The target is a BppU family phage baseplate upper protein from Peptostreptococcaceae, and the sequence used may represent one domain of it. The site is a surface built mainly of β-strands, together with adjoining loops and the N-terminal segment.

Target sequence: MFKNNLLRIFTIDVDMKTIGKNINTKALFNTKDYKTSILKFNLSMDNKPLDISNCKVIVRILKGNKDKVEIEGKILDAENGVVIVGLNKRALECIGENWVELLVQYNEQKLYSPRMYYTVSNNIYGKGDA

The binder is a nanobody (VHH) with the starting sequence: QVQLVESGGGLVQAGGSLRLSCAASGFTFSDALMWWYRQAPGKEREWVAAINWGGGTAWYADSVKGRFTISRDNAKNTVYLQMNSLKPEDTAVYYCNVLPDPFSDTNNDYWGQGTQVTVSA

This is the structural model for those sequences.
Amino acid sequence: MFKNNLLRIFTIDVDMKTIGKNINTKALFNTKDYKTSILKFNLSMDNKPLDISNCKVIVRILKGNKDKVEIEGKILDAENGVVIVGLNKRALECIGENWVELLVQYNEQKLYSPRMYYTVSNNIYGKGDA
Amino acid sequence: QVQLVESGGGLVQAGGSLRLSCAASGFTFSDALMWWYRQAPGKEREWVAAINWGGGTAWYADSVKGRFTISRDNAKNTVYLQMNSLKPEDTAVYYCNVLPDPFSDTNNDYWGQGTQVTVSA
């Protein structure tokens, strides 16, 4: 059972033609957060929402320790490019910057987002916290 | 075990209305994200509507905006699709889809078996 007001949802507007690198999503989570951490992406192309109907969206995460996590994004609004992902324990276990990119797939077509990152911090008790 | 059972489909004349139901069990319904999809013969499965786990926000395909309404009743563990002003192009098998836990390590969603909607001219 989730309490909706405990969900920490960071909405990220992603321009799939962005030239910039290492985009800070401004999303900040605690490594001990549990069932509260959501990234919501609004995908666009050429100043229009991106239609991702019949696409598969993979949220690709490279953690600070170089471990990889891939989570299938869930499409809330296919015609306007709205996708969410819930960050599980594996996605939050590495303190520091964690890199993320989206892979949008339709049949043999693949489209990668710009490289982004979210930040994970430790709680004030650190490693000794149970 | 997660189970989804769609109902409420049938034959209706153009301009008519139907309400589809999806009865859900085997998970905490109030935490789930819910979708309706449809598939016409010879076509790809098409997204129709989505509703967030709190029920306060819903999203719709452009082809159904203003005509269809997704809703949920947590007391009955049921999601609905109210379909008004039906057109022959709405003819399809309608599927309920659920993501019971967006934080699960398995990342599994589930599908019902579908209910047929046929709209005659």
């Amino acid at each position: 059972m989730f309490k909706n007001n405990l969900l920490r949802i960071f909405t990220i507007d992603v321009d799939m033609k962005t030239i910039g690198k290492n985009i800070n999503t401004k999303a900040l989570f605690n490594t001990k957060d549990y069932k509260t951490s959501i990234l919501k992406f609004n995908l666009s192309m050429d100043n229009k929402p991106l239609d991702i109907s019949n696409c598969k969206v993979i949220v690709r995460i490279l953690k600070g320790n170089k471990d990889k996590v891939e989570i299938e994004g869930k499409i809330l609004d296919a015609e306007n490019g709205v996708v969410i992902v819930g960050l599980n324990k594996r996605a939050l276990e590495c303190i520091g910057e964690n890199w993320v990119e989206l892979l949008v797939q339709y049949n043999e077509q693949k489209l990668y987002s710009p490289r982004m990152y979210y930040t994970v911090s430790n709680n004030i008790y650190g490693k000794g916290d149970a | 075990q997660v189970q989804l059972v769609e109902s409420g489909g049938g034959l209706v004349q153009a301009g008519g209305s139907l309400r589809l139901s999806c009865a859900a069990s085997g998970f905490t319904f109030s935490d789930a994200l819910m979708w309706w999809y449809r598939q016409a013969p010879g076509k790809e499965r098409e997204w129709v509507a989505a509703i967030n786990w709190g029920g306060g926000t819903a999203w719709y395909a452009d082809s159904v905006k203003g005509r269809f309404t997704i809703s949920r009743d947590n007391a009955k563990n049921t999601v609905y699709l109210q379909m008004n002003s039906l057109k022959p192009e709405d003819t399809a098998v309608y599927y309920c889809n659920v993501l019971p836990d967006p934080f699960s390590d398995t990342n599994n969603d589930y599908w019902g078996q579908g209910t047929q909607v046929t709209v005659s001219a």

All structures and binding outcomes described here come from computational prediction, and none from an experiment. Residues are numbered sequentially along each chain, not by an antibody scheme. Mutations are always in the binder, and each variant is built from and compared with the reference, the best design up to that point.

The first variant, Asp101→Tyr, replaces a CDR3 residue that forms a salt bridge with target Lys35. It is predicted to diminish binding greatly. The variant cannot be placed reliably on the target, so no new contacts can be described. A small acidic side chain may suit the shape and surroundings of this loop better than a bulky ring.

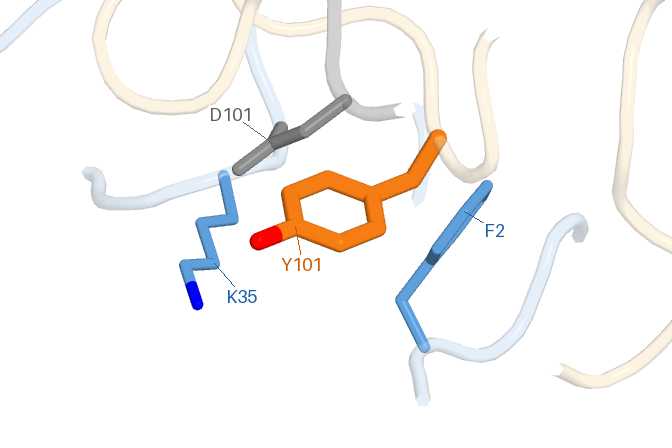
Asp101→Tyr near target Phe2 and Lys35, with the old side chain in gray, the new one in orange and target residues in blue. The close-ups each come from a single predicted structure, whose polar contacts are dashed; the text follows the consensus of the predictions, so the two can differ.

Asp101→Gln/Phe103→His alters the same aspartate along with a CDR3 phenylalanine that lies against target Leu7, Lys35, Thr36, Ser37, Ile38 and Gly86. The pair is predicted to diminish binding severely, again without a dependable bound structure. Removing the charge and making the ring more polar could both contribute, but their effects cannot be separated.

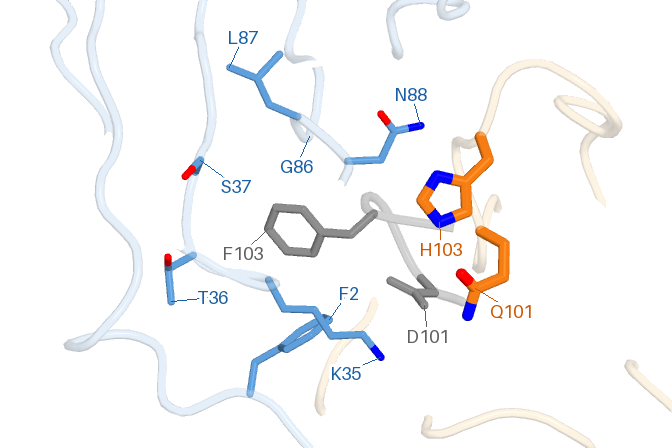
Asp101→Gln/Phe103→His laid onto the reference pose, with target Phe2, Lys35 to Ser37 and Gly86 to Asn88.

In Leu99→Arg, the residue replaced is a CDR3 leucine resting against target Lys74. A large boost in binding is predicted, and this variant becomes the reference. Arg99 keeps that contact and adds a hydrogen bond to the backbone of target Glu72, while binder Asn97 gains one to target Lys74. In this background, a long side chain with a polar tip may help secure CDR3 to the target strand. The salt bridge from binder Asp101 to target Lys35 is among the contacts lost, so it is apparently dispensable.

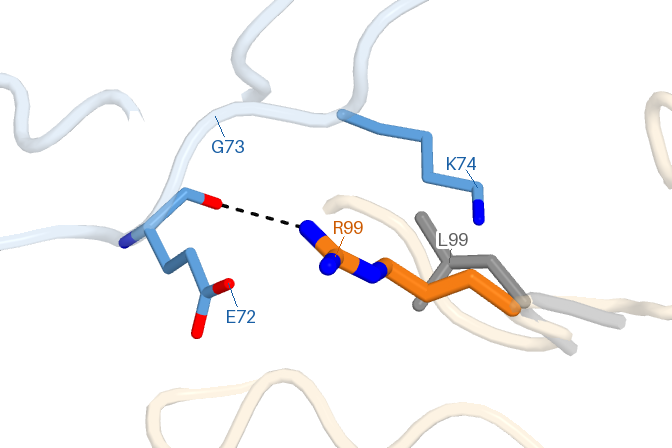
Leu99→Arg beside target Glu72, Gly73 and Lys74.

Asp31→Glu/Pro100→Tyr involves Asp31 of CDR1, which touches target Met1 and Phe2 and hydrogen-bonds to their backbone, and Pro100 of CDR3, which only grazes target Phe2. Together the mutations are predicted to diminish binding sharply. No trustworthy complex emerges. One possibility is that the proline restrains CDR3 in a useful shape, although the longer acid could also be responsible.

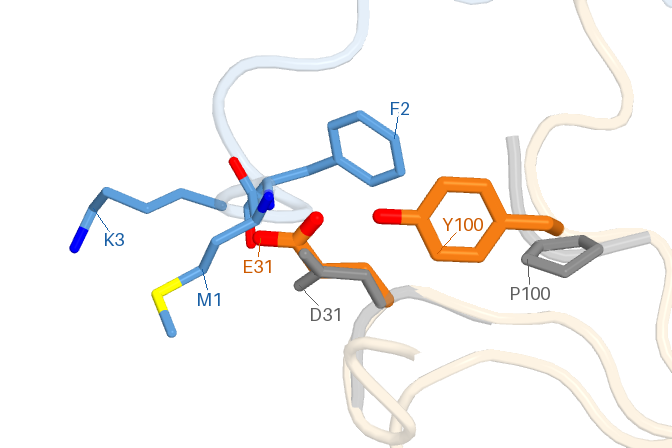
Asp31→Glu/Pro100→Tyr laid onto the reference pose, with target Met1, Phe2 and Lys3.

Asp31→Asn/Asn107→Asp removes the charge beside the target's N-terminus and adds one at a CDR3 position in marginal contact with target Glu72. This exchange is predicted to diminish binding. Asn31 retains the interactions with target Phe2 but not Met1, and Asp107 sits close to the like-charged target Glu72. Repulsion between the carboxylates is a plausible cause, though it is not tested alone.

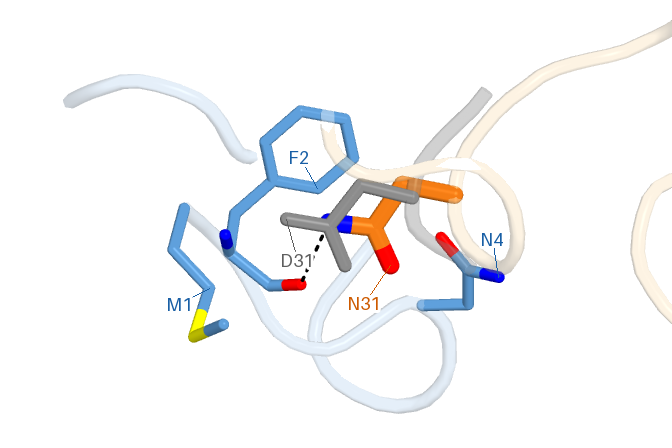
Asp31→Asn with target Met1, Phe2 and Asn4.

Both mutations of Pro102→Ile/Asp105→Glu fall in CDR3, where the proline contacts target Phe2 and the aspartate hydrogen-bonds to target Asn88. The combination is predicted to boost binding and is carried forward, with Arg99, as the reference. Ile102 lies against target Ile38 and forms a backbone-to-backbone hydrogen bond with target Gly86. Glu105 keeps the bond to target Asn88, reaches target Val69 and Ile71, forms a salt bridge with target Arg90 and pairs its backbone with that of target Glu72. Replacing proline frees a backbone NH, and glutamate reaches one methylene farther than aspartate, so either or both may seat the loop more closely.

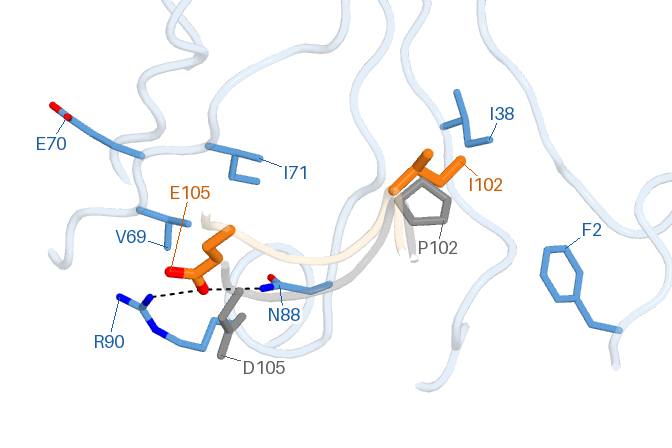
Pro102→Ile/Asp105→Glu among target Phe2, Ile38, Val69, Ile71, Asn88 and Arg90.

Trp35→Tyr/Glu105→Thr changes that glutamate and a CDR1 tryptophan, which covers target Lys74 and Leu76 and hydrogen-bonds to the backbone of target Ile75. Predicted binding is greatly diminished. Tyr35 preserves these contacts except the one with target Leu76, whereas Thr105 only brushes target Glu70 and Asn88. Binder Ile102 also loses its backbone bond. The pattern suggests that a short, neutral residue at 105 cannot hold the loop in place, though the smaller ring at 35 may add to the loss.

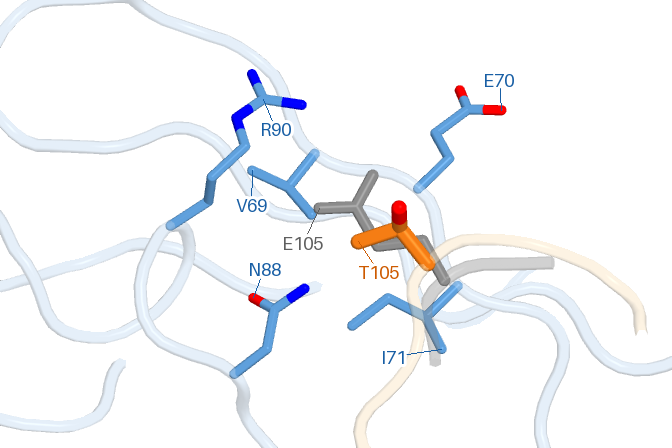
Glu105→Thr with target Val69, Glu70, Ile71, Asn88 and Arg90.

Asp31→Pro/Arg99→Asn replaces the aspartate on target Met1 and Phe2 and the arginine spanning target Glu72 and Lys74. Binding is predicted to be essentially unchanged, and the reference stays. Pro31 still touches target Phe2 and Asn99 still touches target Lys74, but neither makes its predecessor's hydrogen bond to the target backbone. Those bonds may matter little here, or new contacts from binder Leu33 and Ala50 may compensate.

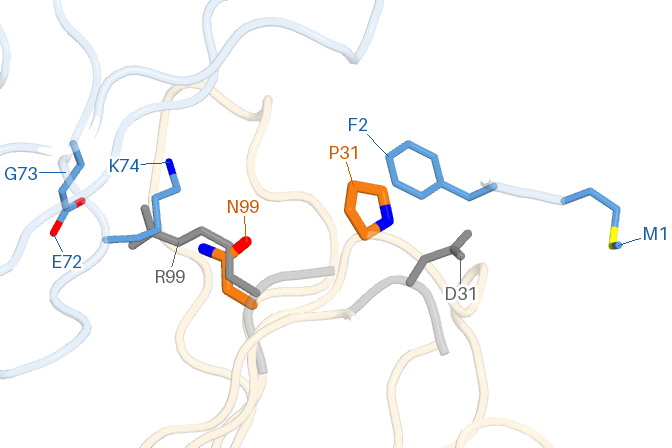
Asp31→Pro/Arg99→Asn with target Met1, Phe2 and Glu72 to Lys74.

Arg99→Asn alone isolates the side chain that bonds to the backbone of target Glu72 and leans on target Lys74. The prediction shows no appreciable change in binding, and the mutation is not kept. Asn99 retains only the lysine contact, while binder Trp53 gains contacts with target Phe2 and Ile84. The arginine's hydrogen bond thus appears unnecessary in this reference.

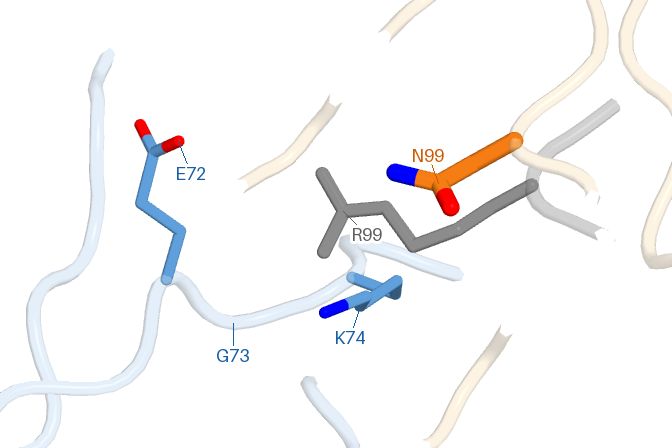
Arg99→Asn beside target Glu72, Gly73 and Lys74.

Asn107→Thr affects a residue that now both touches and hydrogen-bonds to target Glu72. It leaves predicted binding about level, so the reference stands. Thr107 reproduces both interactions, although binder Glu105 loses its contact with target Ile71 and its backbone pairing. A small, neutral, polar side chain seems sufficient next to this target carboxylate.

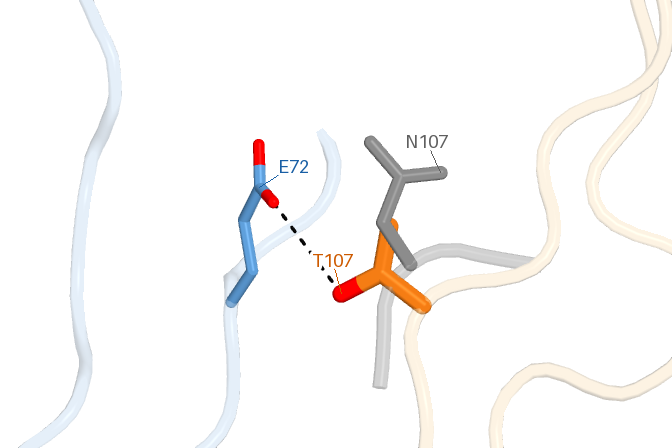
Asn107→Thr next to target Glu72.

In Trp53→Leu/Arg99→Lys, the arginine on target Glu72 and Lys74 is changed along with a CDR2 tryptophan that lies across target Asn4, Leu7 and Ile9. The variant is predicted to diminish binding. Leu53 touches target Phe2 and Asn4 but misses the two aliphatic residues, and Lys99 contacts only target Lys74. Since asparagine is tolerated at 99, loss of the broad indole surface is the likelier cause, but an effect of the lysine cannot be excluded.

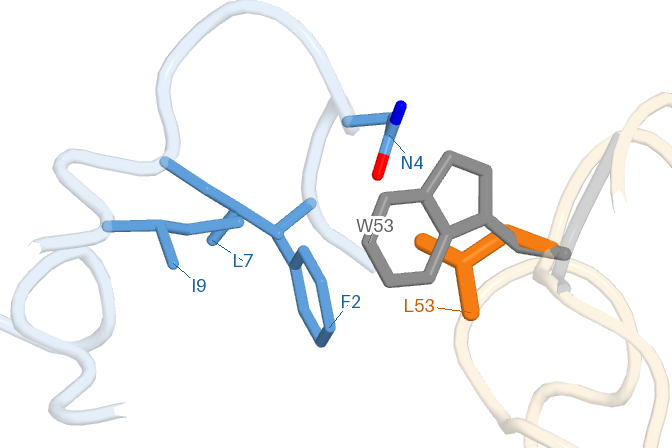
Trp53→Leu with target Phe2, Asn4, Leu7 and Ile9.

Ser30→Val/Asp31→Asn alters adjacent CDR1 residues, the serine scarcely reaching target Asn4 and the aspartate lying on target Met1 and Phe2. No clear shift in binding is predicted, and neither mutation is retained. The Val30 backbone and Asn31 both hydrogen-bond to target Asn4, and Asn31 keeps the interactions with target Phe2. A charge at 31 seems optional, which points further toward Asp107 as the liability in Asp31→Asn/Asn107→Asp.

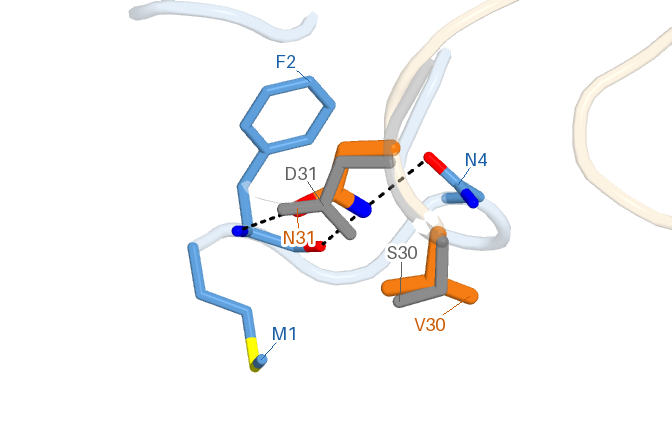
Ser30→Val/Asp31→Asn with target Met1, Phe2 and Asn4.

Leu33→Val shortens a CDR1 side chain in contact with target Leu76. This mutation is predicted to diminish binding. Val33 touches the same residue, so the contacts do not explain the result.

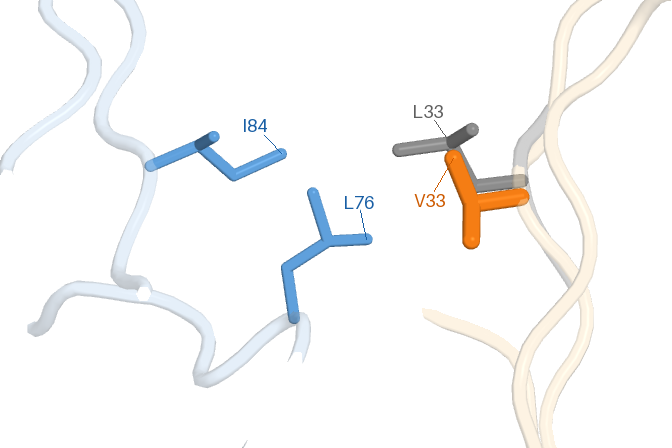
Leu33→Val near target Leu76 and Ile84.

Ala50→Tyr/Trp59→Tyr lies in CDR2, where the alanine just reaches target Leu76 and the tryptophan rests on target Leu76 and Asp77. Predicted binding stays much the same, and the reference is kept. Tyr50 makes fuller contact with target Leu76, while Tyr59 retains the tryptophan's partners and hydrogen-bonds to target Lys40. These gains may be offset in CDR3, where Phe103 and Glu105 lose some hydrophobic contact.

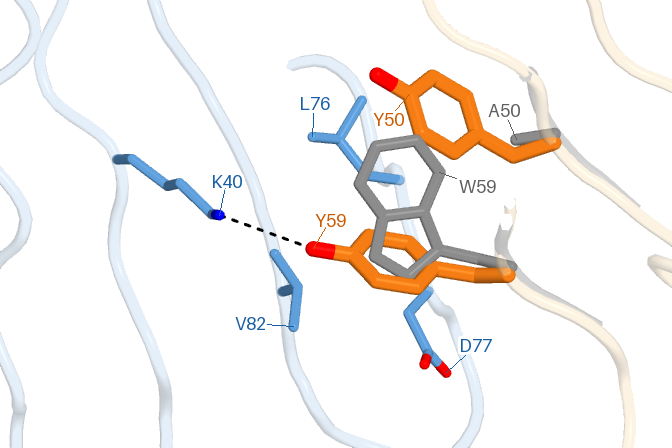
Ala50→Tyr/Trp59→Tyr with target Lys40, Leu76, Asp77 and Val82.

Phe103→Tyr/Asp109→Asn modifies the ring set against target Lys35 to Ile38, Gly86 and Leu87, and a CDR3 aspartate salt-bridged to target Lys74. The pair is predicted to be roughly neutral for binding and is not adopted. Tyr103 stays against target Lys35, Gly86 and Leu87 and hydrogen-bonds to that lysine's backbone. Asn109 exchanges the salt bridge for a hydrogen bond. Each replacement probably preserves enough of the original role.

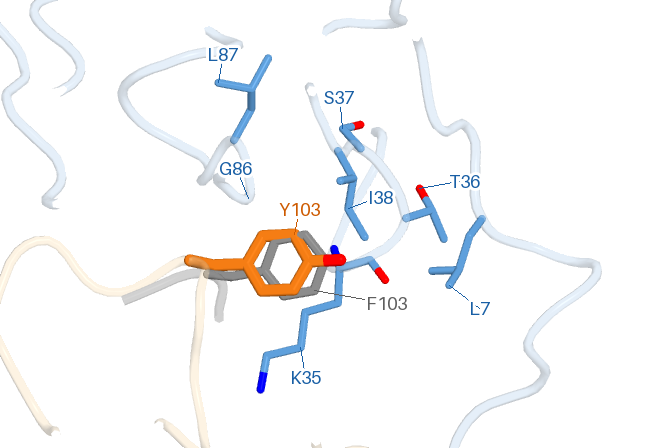
Phe103→Tyr with target Leu7, Lys35 to Ile38, Gly86 and Leu87.

Phe103→Gly/Asp109→Glu removes the same ring from its target patch and lengthens the acid paired with target Lys74. It is predicted to diminish binding substantially. Gly103 makes only glancing contacts, and binder Ile102 loses target Ile38. Glu109 keeps the salt bridge but approaches the like-charged target Glu72. Lost aromatic packing and a more flexible loop are likely causes, possibly compounded by this repulsion.

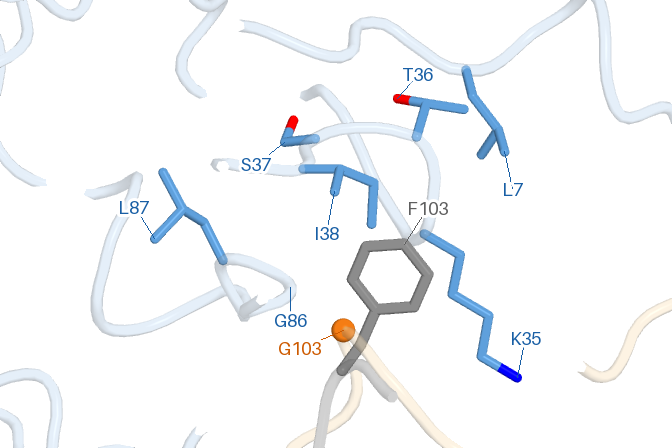
Phe103→Gly with target Leu7, Lys35 to Ile38, Gly86 and Leu87.

Ser30→Ala removes the hydroxyl from a residue in faint contact with target Asn4. Binding is predicted to hold steady, leaving the reference in place. Ala30 has no persistent target contact, consistent with a peripheral position that contributes little.

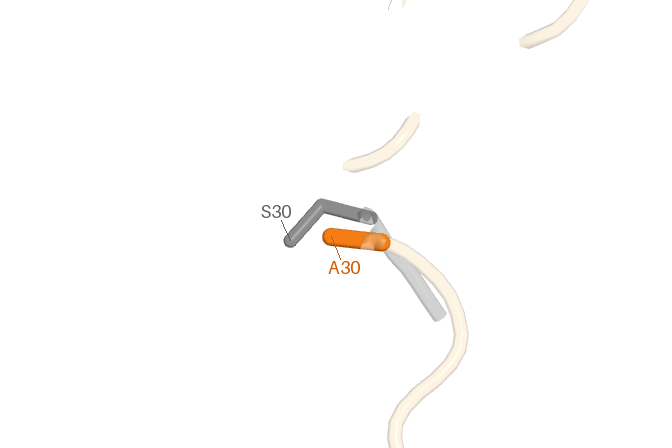
Ser30→Ala, with no target residue close enough to be drawn.

Arg99→Leu restores the starting residue in place of the arginine that engages target Glu72 and Lys74. The reversion makes little difference to predicted binding and is not kept. Leu99 touches target Lys74 without the hydrogen bond to the backbone of target Glu72. Because the forward mutation gives a large predicted boost in the starting design, its value appears to depend on context. Once Ile102 and Glu105 are present, CDR3 may no longer need the extra anchor.

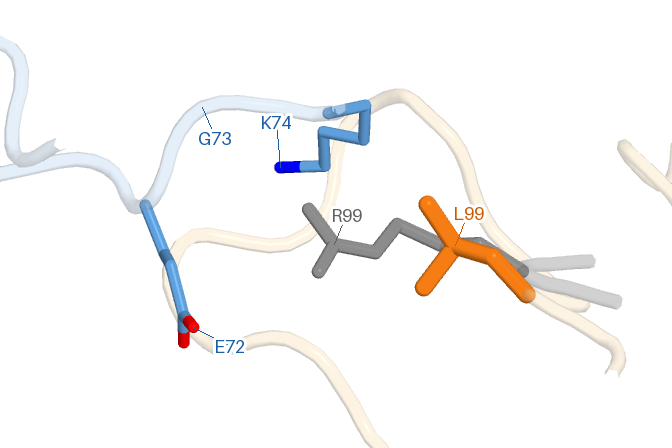
Arg99→Leu beside target Glu72, Gly73 and Lys74.

The best design overall is Leu99→Arg/Pro102→Ile/Asp105→Glu. These mutations are predicted to boost binding greatly over the start, and the interface is modelled with confidence.

Final sequence: QVQLVESGGGLVQAGGSLRLSCAASGFTFSDALMWWYRQAPGKEREWVAAINWGGGTAWYADSVKGRFTISRDNAKNTVYLQMNSLKPEDTAVYYCNVRPDIFSETNNDYWGQGTQVTVSA

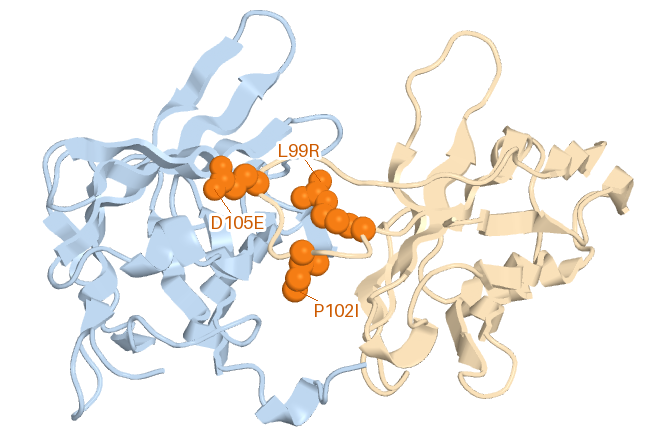
The whole final complex, with the target in pale blue, the binder in pale orange and the side chains that differ from the start as orange spheres.

For this target, the predictions favor a CDR3 that combines side-chain packing with backbone hydrogen bonds to the target's strands. Binder position 103 suits an aromatic ring, phenylalanine or tyrosine, against target Lys35, Gly86 and Leu87. Ile102 and Glu105 are favored as a pair, placing a hydrophobic group on target Ile38 and a long acid beside target Asn88 and Arg90. Arginine at 99 helps without that pair, but asparagine or leucine serves about as well with it. A neutral polar residue suits 107, and aspartate or asparagine at 109 can engage target Lys74. Outside CDR3, the favored designs keep Leu33, Trp35 and an aromatic residue at 59 around target Leu76, and Trp53 over target Leu7 and Ile9, while binder positions 30 and 31 accept several side chains.

The predictions disfavor tyrosine at 101 and valine at 33, each tested alone. On the less direct evidence of paired mutations, they also argue against replacing Pro100, shortening Glu105 to threonine, putting glycine or histidine at 103, reducing Trp53 to leucine, and bringing an acidic side chain close to target Glu72.